The target was putative odorant binding protein 84 from Chalcidoidea.

Target sequence: MRRSILITSILIILISQYKLVKCKKMNLDELRDMLRPMSKSCKSKTGVSDEMVAATHQGIFPREKPLMCYFKCLSVMLKVMNKQGEIKPKDVERQIDLLVIPELAPTLKKIGTDCYNKVAPTNDACAYAFEIVMCGYQTDPKYYFLP

Starting minibinder: DEEERRRRYEEVMAAYDDYADDEESDPYDQEIMMLFNQYLYANDYGDEDAEEIAEEFFALMRQLA

In silico complex, binder last:
Amino acid sequence: MRRSILITSILIILISQYKLVKCKKMNLDELRDMLRPMSKSCKSKTGVSDEMVAATHQGIFPREKPLMCYFKCLSVMLKVMNKQGEIKPKDVERQIDLLVIPELAPTLKKIGTDCYNKVAPTNDACAYAFEIVMCGYQTDPKYYFLP
Amino acid sequence: DEEERRRRYEEVMAAYDDYADDEESDPYDQEIMMLFNQYLYANDYGDEDAEEIAEEFFALMRQLA
């Protein structure tokens, strides 16, 4: 009599298990993988080319609006910049602690703090995000993970 | 259909943008970000699960309100 309900309940449990969100801190490769869907969305939103983004991995950061706004888009999605283009150090540290393994977190925090102190804020949020990201790359390219 | 997918995508993006702009910490922050990321991935591939993930995302967002 209850065999149908039991089978249905098992299927619901199995579906729920596969959708269970697992809270896990990430290393650099995992951060890059987590960012790939957001990167694709931000590329579509800003019109930046794949070639221009790929060039940043070779240290080439052209001051083109699509690339600058691509970095703003990612920064906002990660909750490290608000829509008004403000970066608050406590928000950056909180996101690093939330997302990043303890072995990596101090290094990323230091790069973030150093660049926050070096780069003057501006009313152009896209330009501000661009300068912060480029500063991060220049500080230590090995930790540059934006896809 | 594609127009329905586009409308849903815009709804999810708008809700996430409002969440991302919120400076207060939330005990569900990692879960919200992971659901949003899963939605983007599923939606991009036309995966039928995209709608179910969006419903879970909105259910979680309502707990914030």
């Amino acid at each position: 009599m209850r065999r149908s309900i039991l089978i249905t309940s098992i299927l619901i449990i199995l579906i729920s298990q596969y959708k269970l969100v697992k809270c896990k801190k990430m290393n650099l490769d995992e951060l890059r993988d987590m960012l790939r869907p957001m990167s694709k969305s931000c590329k579509s939103k800003t019109g930046v080319s794949d070639e221009m983004v790929a060039a940043t991995h070779q240290g080439i950061f052209p001051r083109e609006k699509p690339l600058m706004c691509y970095f703003k888009c990612l920064s906002v999605m990660l909750k490290v910049m608000n829509k008004q283009g403000e970066i608050k150090p406590k928000d950056v540290e909180r996101q690093i602690d939330l997302l990043v393994i303890p072995e990596l977190a101090p290094t990323l925090k230091k790069i973030g703090t150093d660049c926050y102190n070096k780069v003057a804020p501006t009313n152009d949020a896209c330009a501000y995000a661009f300068e912060i990201v480029m500063c991060g790359y220049q500080t230590d390219p090995k930790y540059y993970f934006l896809p | 259909d594609e127009e329905e997918r586009r409308r849903r995508y815009e709804e999810v993006m708008a809700a996430y943008d409002d969440y991302a702009d919120d400076e207060e910490s939330d005990p569900y922050d990692q879960e919200i970000m992971m659901l949003f990321n899963q939605y983007l991935y599923a939606n991009d591939y036309g995966d039928e699960d995209a709608e179910e993930i969006a419903e879970e995302f909105f259910a979680l967002m309502r707990q914030l309100a």

All structures and binding effects described here came from computation, not from experiment.

The first mutant, E23S/E52W, was predicted to be neutral, so the starting design remained the incumbent. In the binder's loop, E23 had hydrogen-bonded to target N82 and formed a salt bridge with target K88, but lay near the target's acidic E86 and D91. Serine exchanged all this for a backbone hydrogen bond to target R94, so losses and gains may have cancelled. Position 52, on helix 3, made no lasting contact in either form.

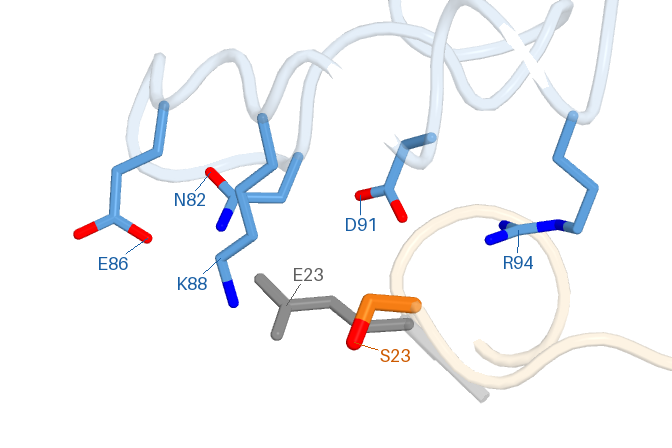
E23S, with the old side chain in gray, the new one in orange, and target N82, E86, K88, D91 and R94 in blue. Throughout, dashed lines are the polar contacts of just the one model drawn; the text goes by what most predictions agree on, which may be fewer bonds.

E31W, on helix 2, was predicted to be strongly deleterious. E31 had no persistent target partner and the mutant could not be placed reliably, so the contacts left the loss unexplained.

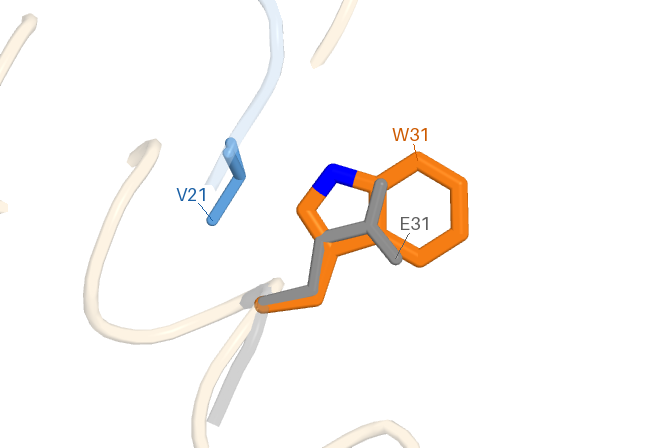
E31W superimposed on the incumbent's pose, near target V21.

E24K left computed binding essentially unchanged. Glutamate and lysine alike only grazed target K79, which suggested that charge at this loop position mattered little.

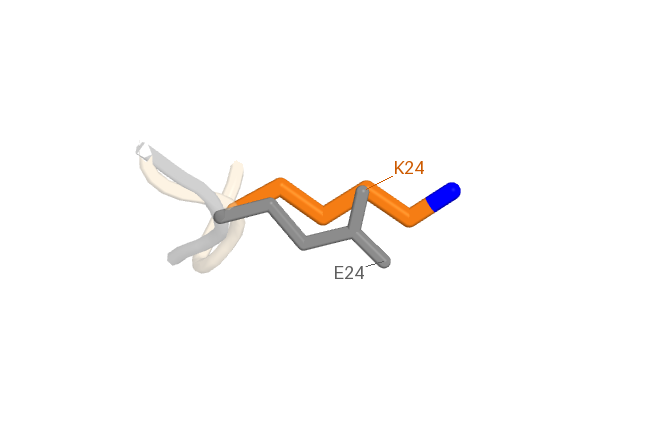
E24K, with no target residue near enough to show.

E31N underperformed badly in silico. As with tryptophan, no dependable binding geometry emerged. That a small amide fared as poorly as a large ring argued against bulk alone and hinted that the negative charge mattered, though no contact showed how.

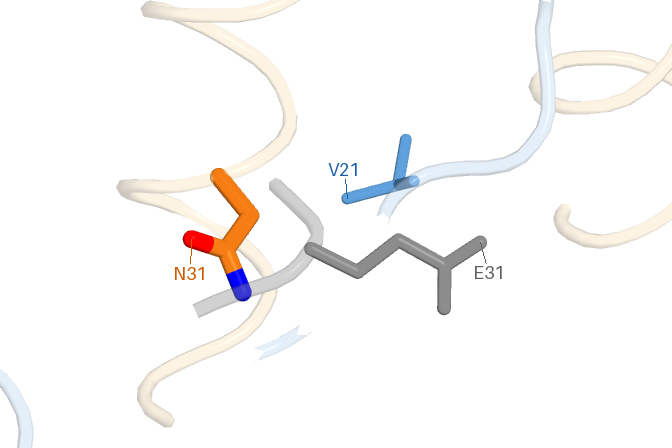
E31N overlaid on the incumbent's pose, beside target V21.

Q30L/Q38R outperformed the starting design in silico and became the incumbent. On helix 2, Q30 had rested against target C23 and L98 and hydrogen-bonded to the backbone of target K24. Leucine gave up that bond but kept the packing, and plausibly suited those nonpolar neighbours better. Position 38 had no stable contact before or after, yet neither edit could be credited alone. Meanwhile, target K79 traded a salt bridge with binder D29 for a hydrogen bond to the backbone of binder Y19.

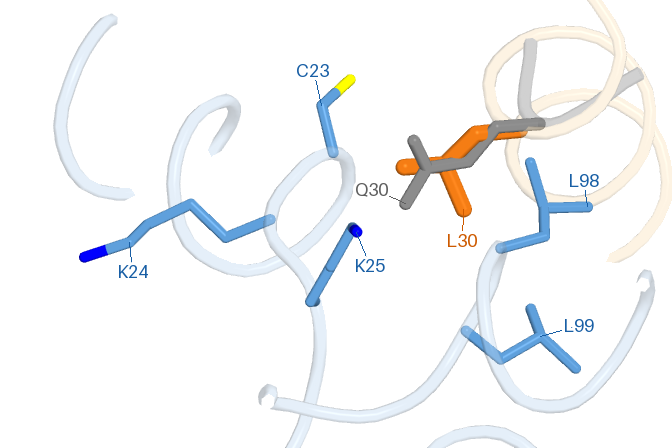
Q30L among target C23, K24, K25, L98 and L99.

With D1E/E23P, computed binding went down. Position 1 stayed free of the target. Proline at 23 kept the backbone hydrogen bond that E23 now made to target R94, but lost both the salt bridge to target K88 and the nearby repulsion. Binder D29 also regained target K79 as binder Y19 lost its bond there. Since serine had been tolerated earlier, proline's rigidity was one possible cause.

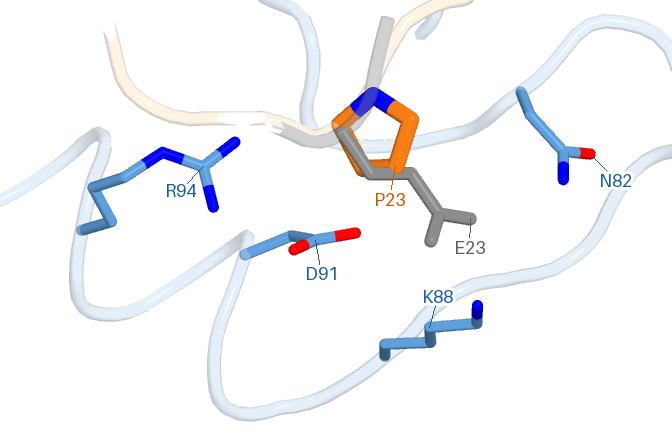
E23P with target N82, K88, D91 and R94.

E24P was less likely to bind, by the model. Where glutamate had merely brushed target K79, proline pressed against target K79, D91 and R94, while neighbouring binder E23 lost its backbone hydrogen bond to that arginine. The added packing may not have repaid the cost of constraining the loop.

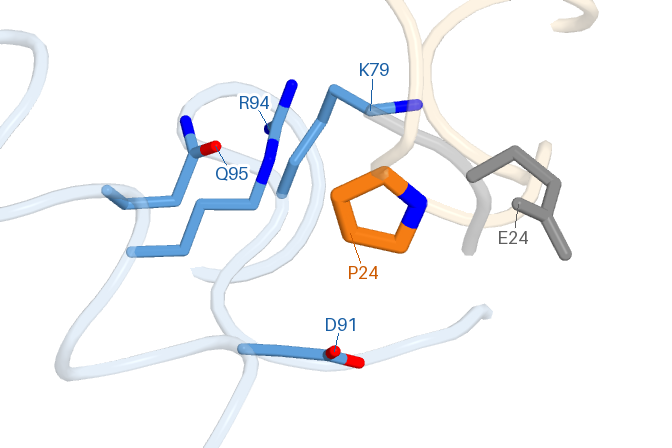
E24P beside target K79, D91, R94 and Q95.

R38Y/L40F was predicted to be highly deleterious. On helix 2, L40 had nestled against target P37 and M38, whereas R38 had no regular partner. The mutant's modelled complex was too uncertain to interpret. Crowding by the phenylalanine ring was plausible, but this pair could not separate the edits.

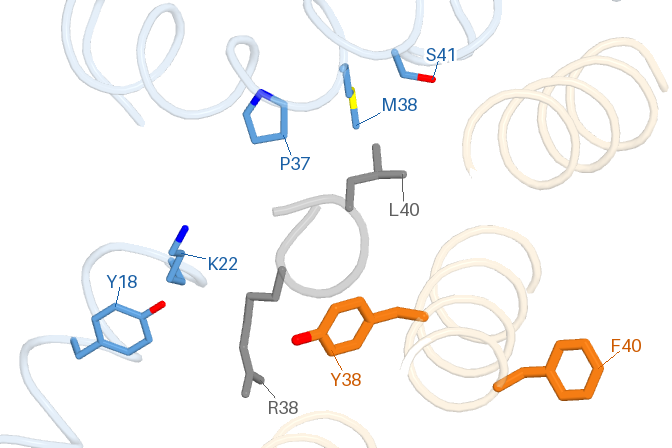
R38Y/L40F placed on the incumbent's pose, with target Y18, K22, P37, M38 and S41.

E24I/L30Q underperformed the incumbent in silico. Isoleucine, like glutamate, hardly reached target K79. Glutamine at 30 restored the hydrogen bond to the backbone of target K24, and binder D17 and D29 gained salt bridges to target K45 and K79, although binder E23 lost its bond to target R94. The result fitted a preference for leucine at 30 without isolating it, and showed that added polar contacts need not improve a design.

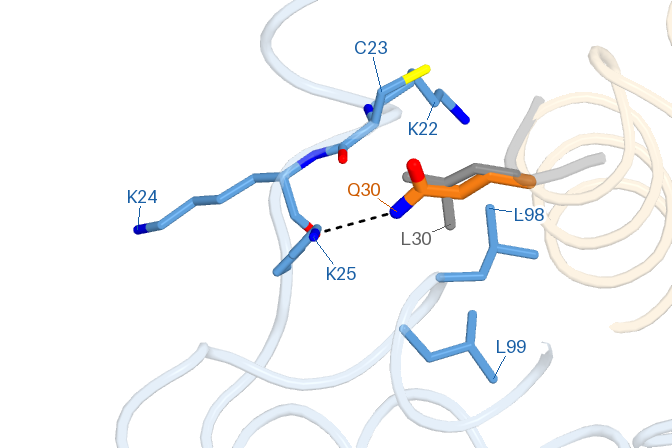
L30Q among target K22, C23, K24, K25, L98 and L99.

L40F alone sent computed binding sharply down. Leucine had touched target P37 and M38; phenylalanine instead met target P37 and K40, and the binder shifted. Helix 1 found new contacts, but its Y19 and D21 lost hydrogen bonds to target K79 and K83. The ring apparently did not fit leucine's space, and may have been enough to account for the R38Y/L40F result.

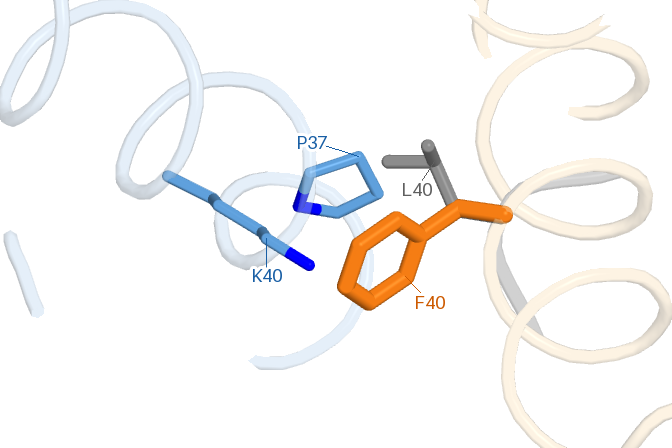
L40F near target P37 and K40, with the old binder overlaid on the new pose.

M34L/R38P was far less likely to bind, by the model. Binder M34 had lain against target C23 and the target's own M34, and the mutant yielded no trustworthy placement. Although R38 lacked a steady contact, proline has no backbone amide hydrogen and could have disrupted helix 2. A cost from the branched leucine also remained possible.

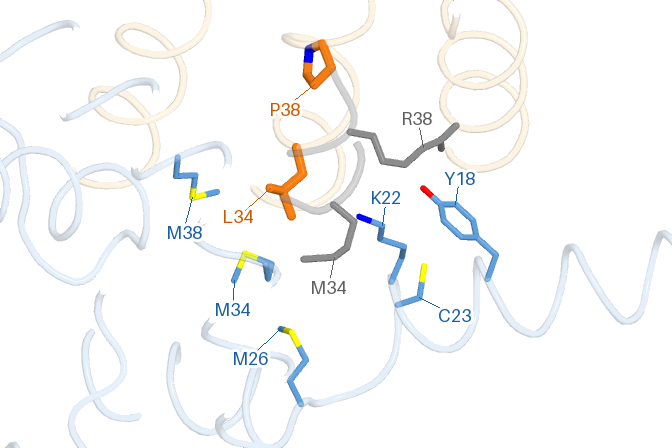
M34L/R38P superimposed on the incumbent's pose, with target Y18, K22, C23, M26, M34 and M38.

D22S/D26T was predicted to be beneficial, and both loop edits were carried forward. Serine preserved the backbone hydrogen bond from position 22 to target K79, and position 26 still had no lasting partner. Target R94 now hydrogen-bonded to binder S25 instead of binder E23, which no longer lay close to the like-charged target D91. Removing two carboxylates may have let this very acidic loop settle more comfortably, though each edit's share was unknown.

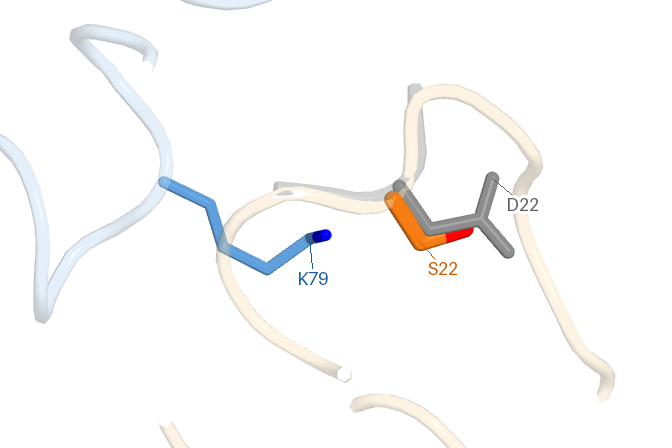
D22S next to target K79.

D21A/E31V lowered computed binding relative to the new incumbent. Alanine on helix 1 still touched target K83 but could not make aspartate's hydrogen bond to its backbone. E31 had by now come to rest against target C23, which valine scarcely reached. Binder E23 also lost its salt bridge with target K88. Any of these losses could have contributed.

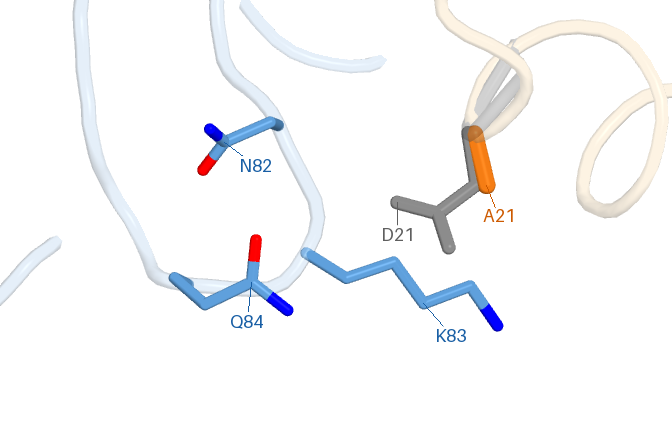
D21A with target N82, K83 and Q84.

Y41E performed on a par with the incumbent in silico and was not kept. Glutamate leaned on target P37 as tyrosine had, suggesting that this helix 2 contact did not require a ring. Binder E31 lost its packing against target C23 at no evident net cost.

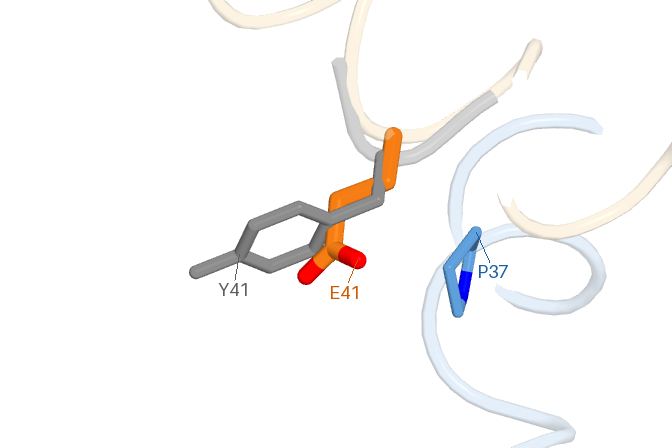
Y41E beside target P37.

Q63R was predicted to be neutral and was likewise set aside. Neither side chain engaged the target consistently, in keeping with helix 3 lying outside the interface.

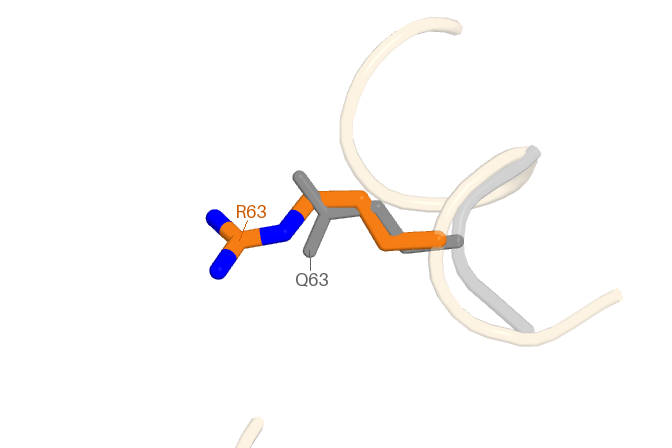
Q63R, with no target residue within drawing range.

Y16F/M34Q was predicted to be deleterious. On helix 1, phenylalanine kept the contact with target M77 but lacked the hydroxyl for bonding to its backbone. Binder M34, by then lying against target M26 and M34, became a glutamine that turned to target C23 and the backbone of target K24. The lost hydrogen bond, the lost methionine packing, or both may have been responsible.

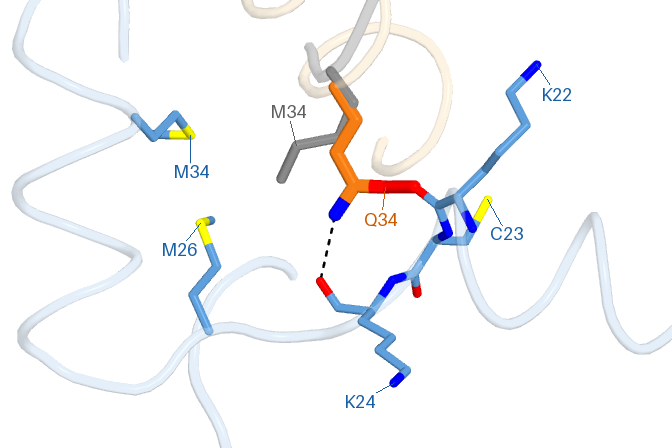
M34Q among target K22, C23, K24, M26 and M34.

L30Q/M34N underperformed in silico. Glutamine again hydrogen-bonded to the backbone of target K24, replacing leucine's packing against that residue, while the short asparagine lost hold of target M26 and M34. Together the edits suggested that this patch preferred nonpolar side chains.

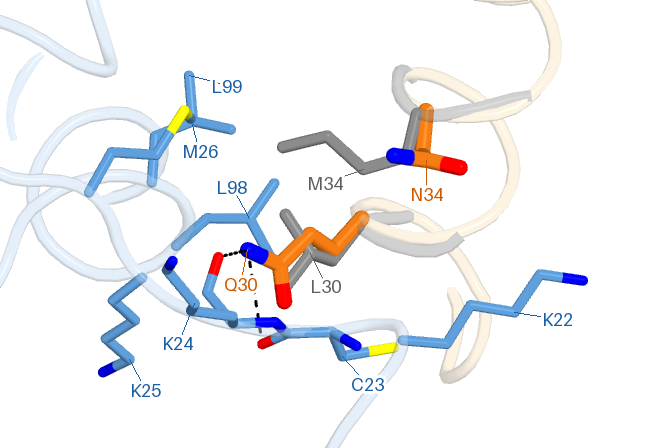
L30Q/M34N with target K22, C23, K24, K25, M26, L98 and L99.

With N37S, computed binding went up greatly, and the mutant became the incumbent. On helix 2, asparagine had sat against target M34 and P37. Serine let go of the proline, stayed against the methionine and added a hydrogen bond to its backbone. The smaller side chain probably fitted more easily while placing its hydroxyl where it could be satisfied.

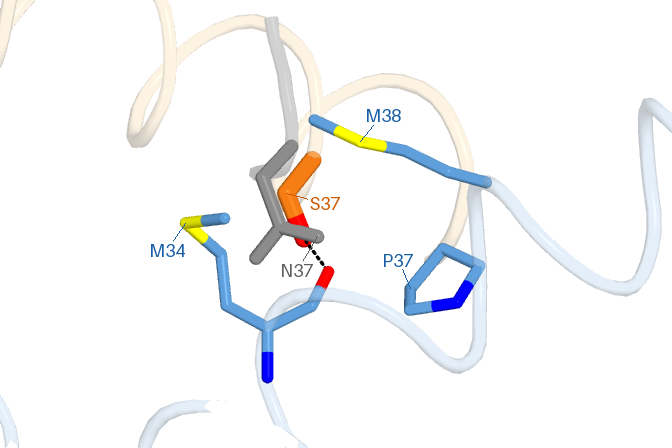
N37S beside target M34, P37 and M38.

The best design overall carried D22S/D26T/Q30L/N37S/Q38R. It far outperformed the starting design in silico, and its interface was predicted with confidence.

Final sequence: DEEERRRRYEEVMAAYDDYADSEESTPYDLEIMMLFSRYLYANDYGDEDAEEIAEEFFALMRQLA

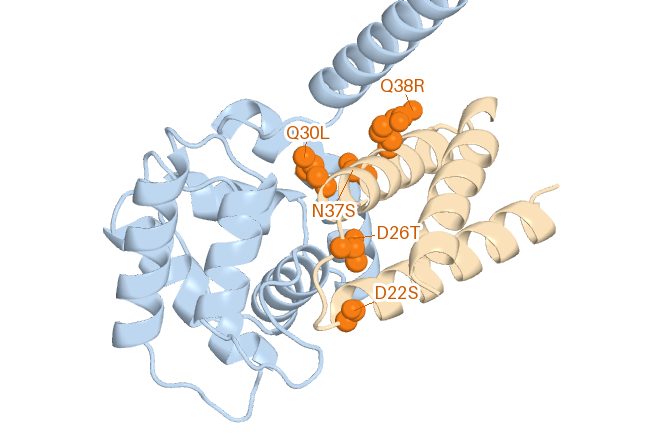
The final complex, with the target in pale blue, the binder in pale orange and side chains that differ from the start as orange spheres.

The predictions favored a binder that presented a largely nonpolar face on helix 2. Binder L30 met target C23, K24 and L98; binder M33 met target L78 and L99; binder M34 met target M26 and M34; binder F36 met target M38 and M77; and binder L40 met target P37 and M38. Positions 33 and 36 were never varied, so their roles rested on contacts alone. The clearest single gain was a small hydroxyl side chain at binder position 37, bonded to the target's backbone.

Around that face, the favored design set binder Y16 against target M77, binder Y19 and S22 against target K79, and binder S25 against target R94. The binder's acidic D17, E31 and D44 paired with target K83, K19 and K40, respectively, while the loop fared better with neutral polar residues at 22 and 26 together. Binder positions 41, 52 and 63 tolerated the edits tried. The predictions argued against phenylalanine at 40, replacing E31 and proline at 24. From paired edits only, they also discouraged proline at 23 or 38, amides at 30 or 34, and removing the hydrogen-bonding groups of binder Y16 or D21.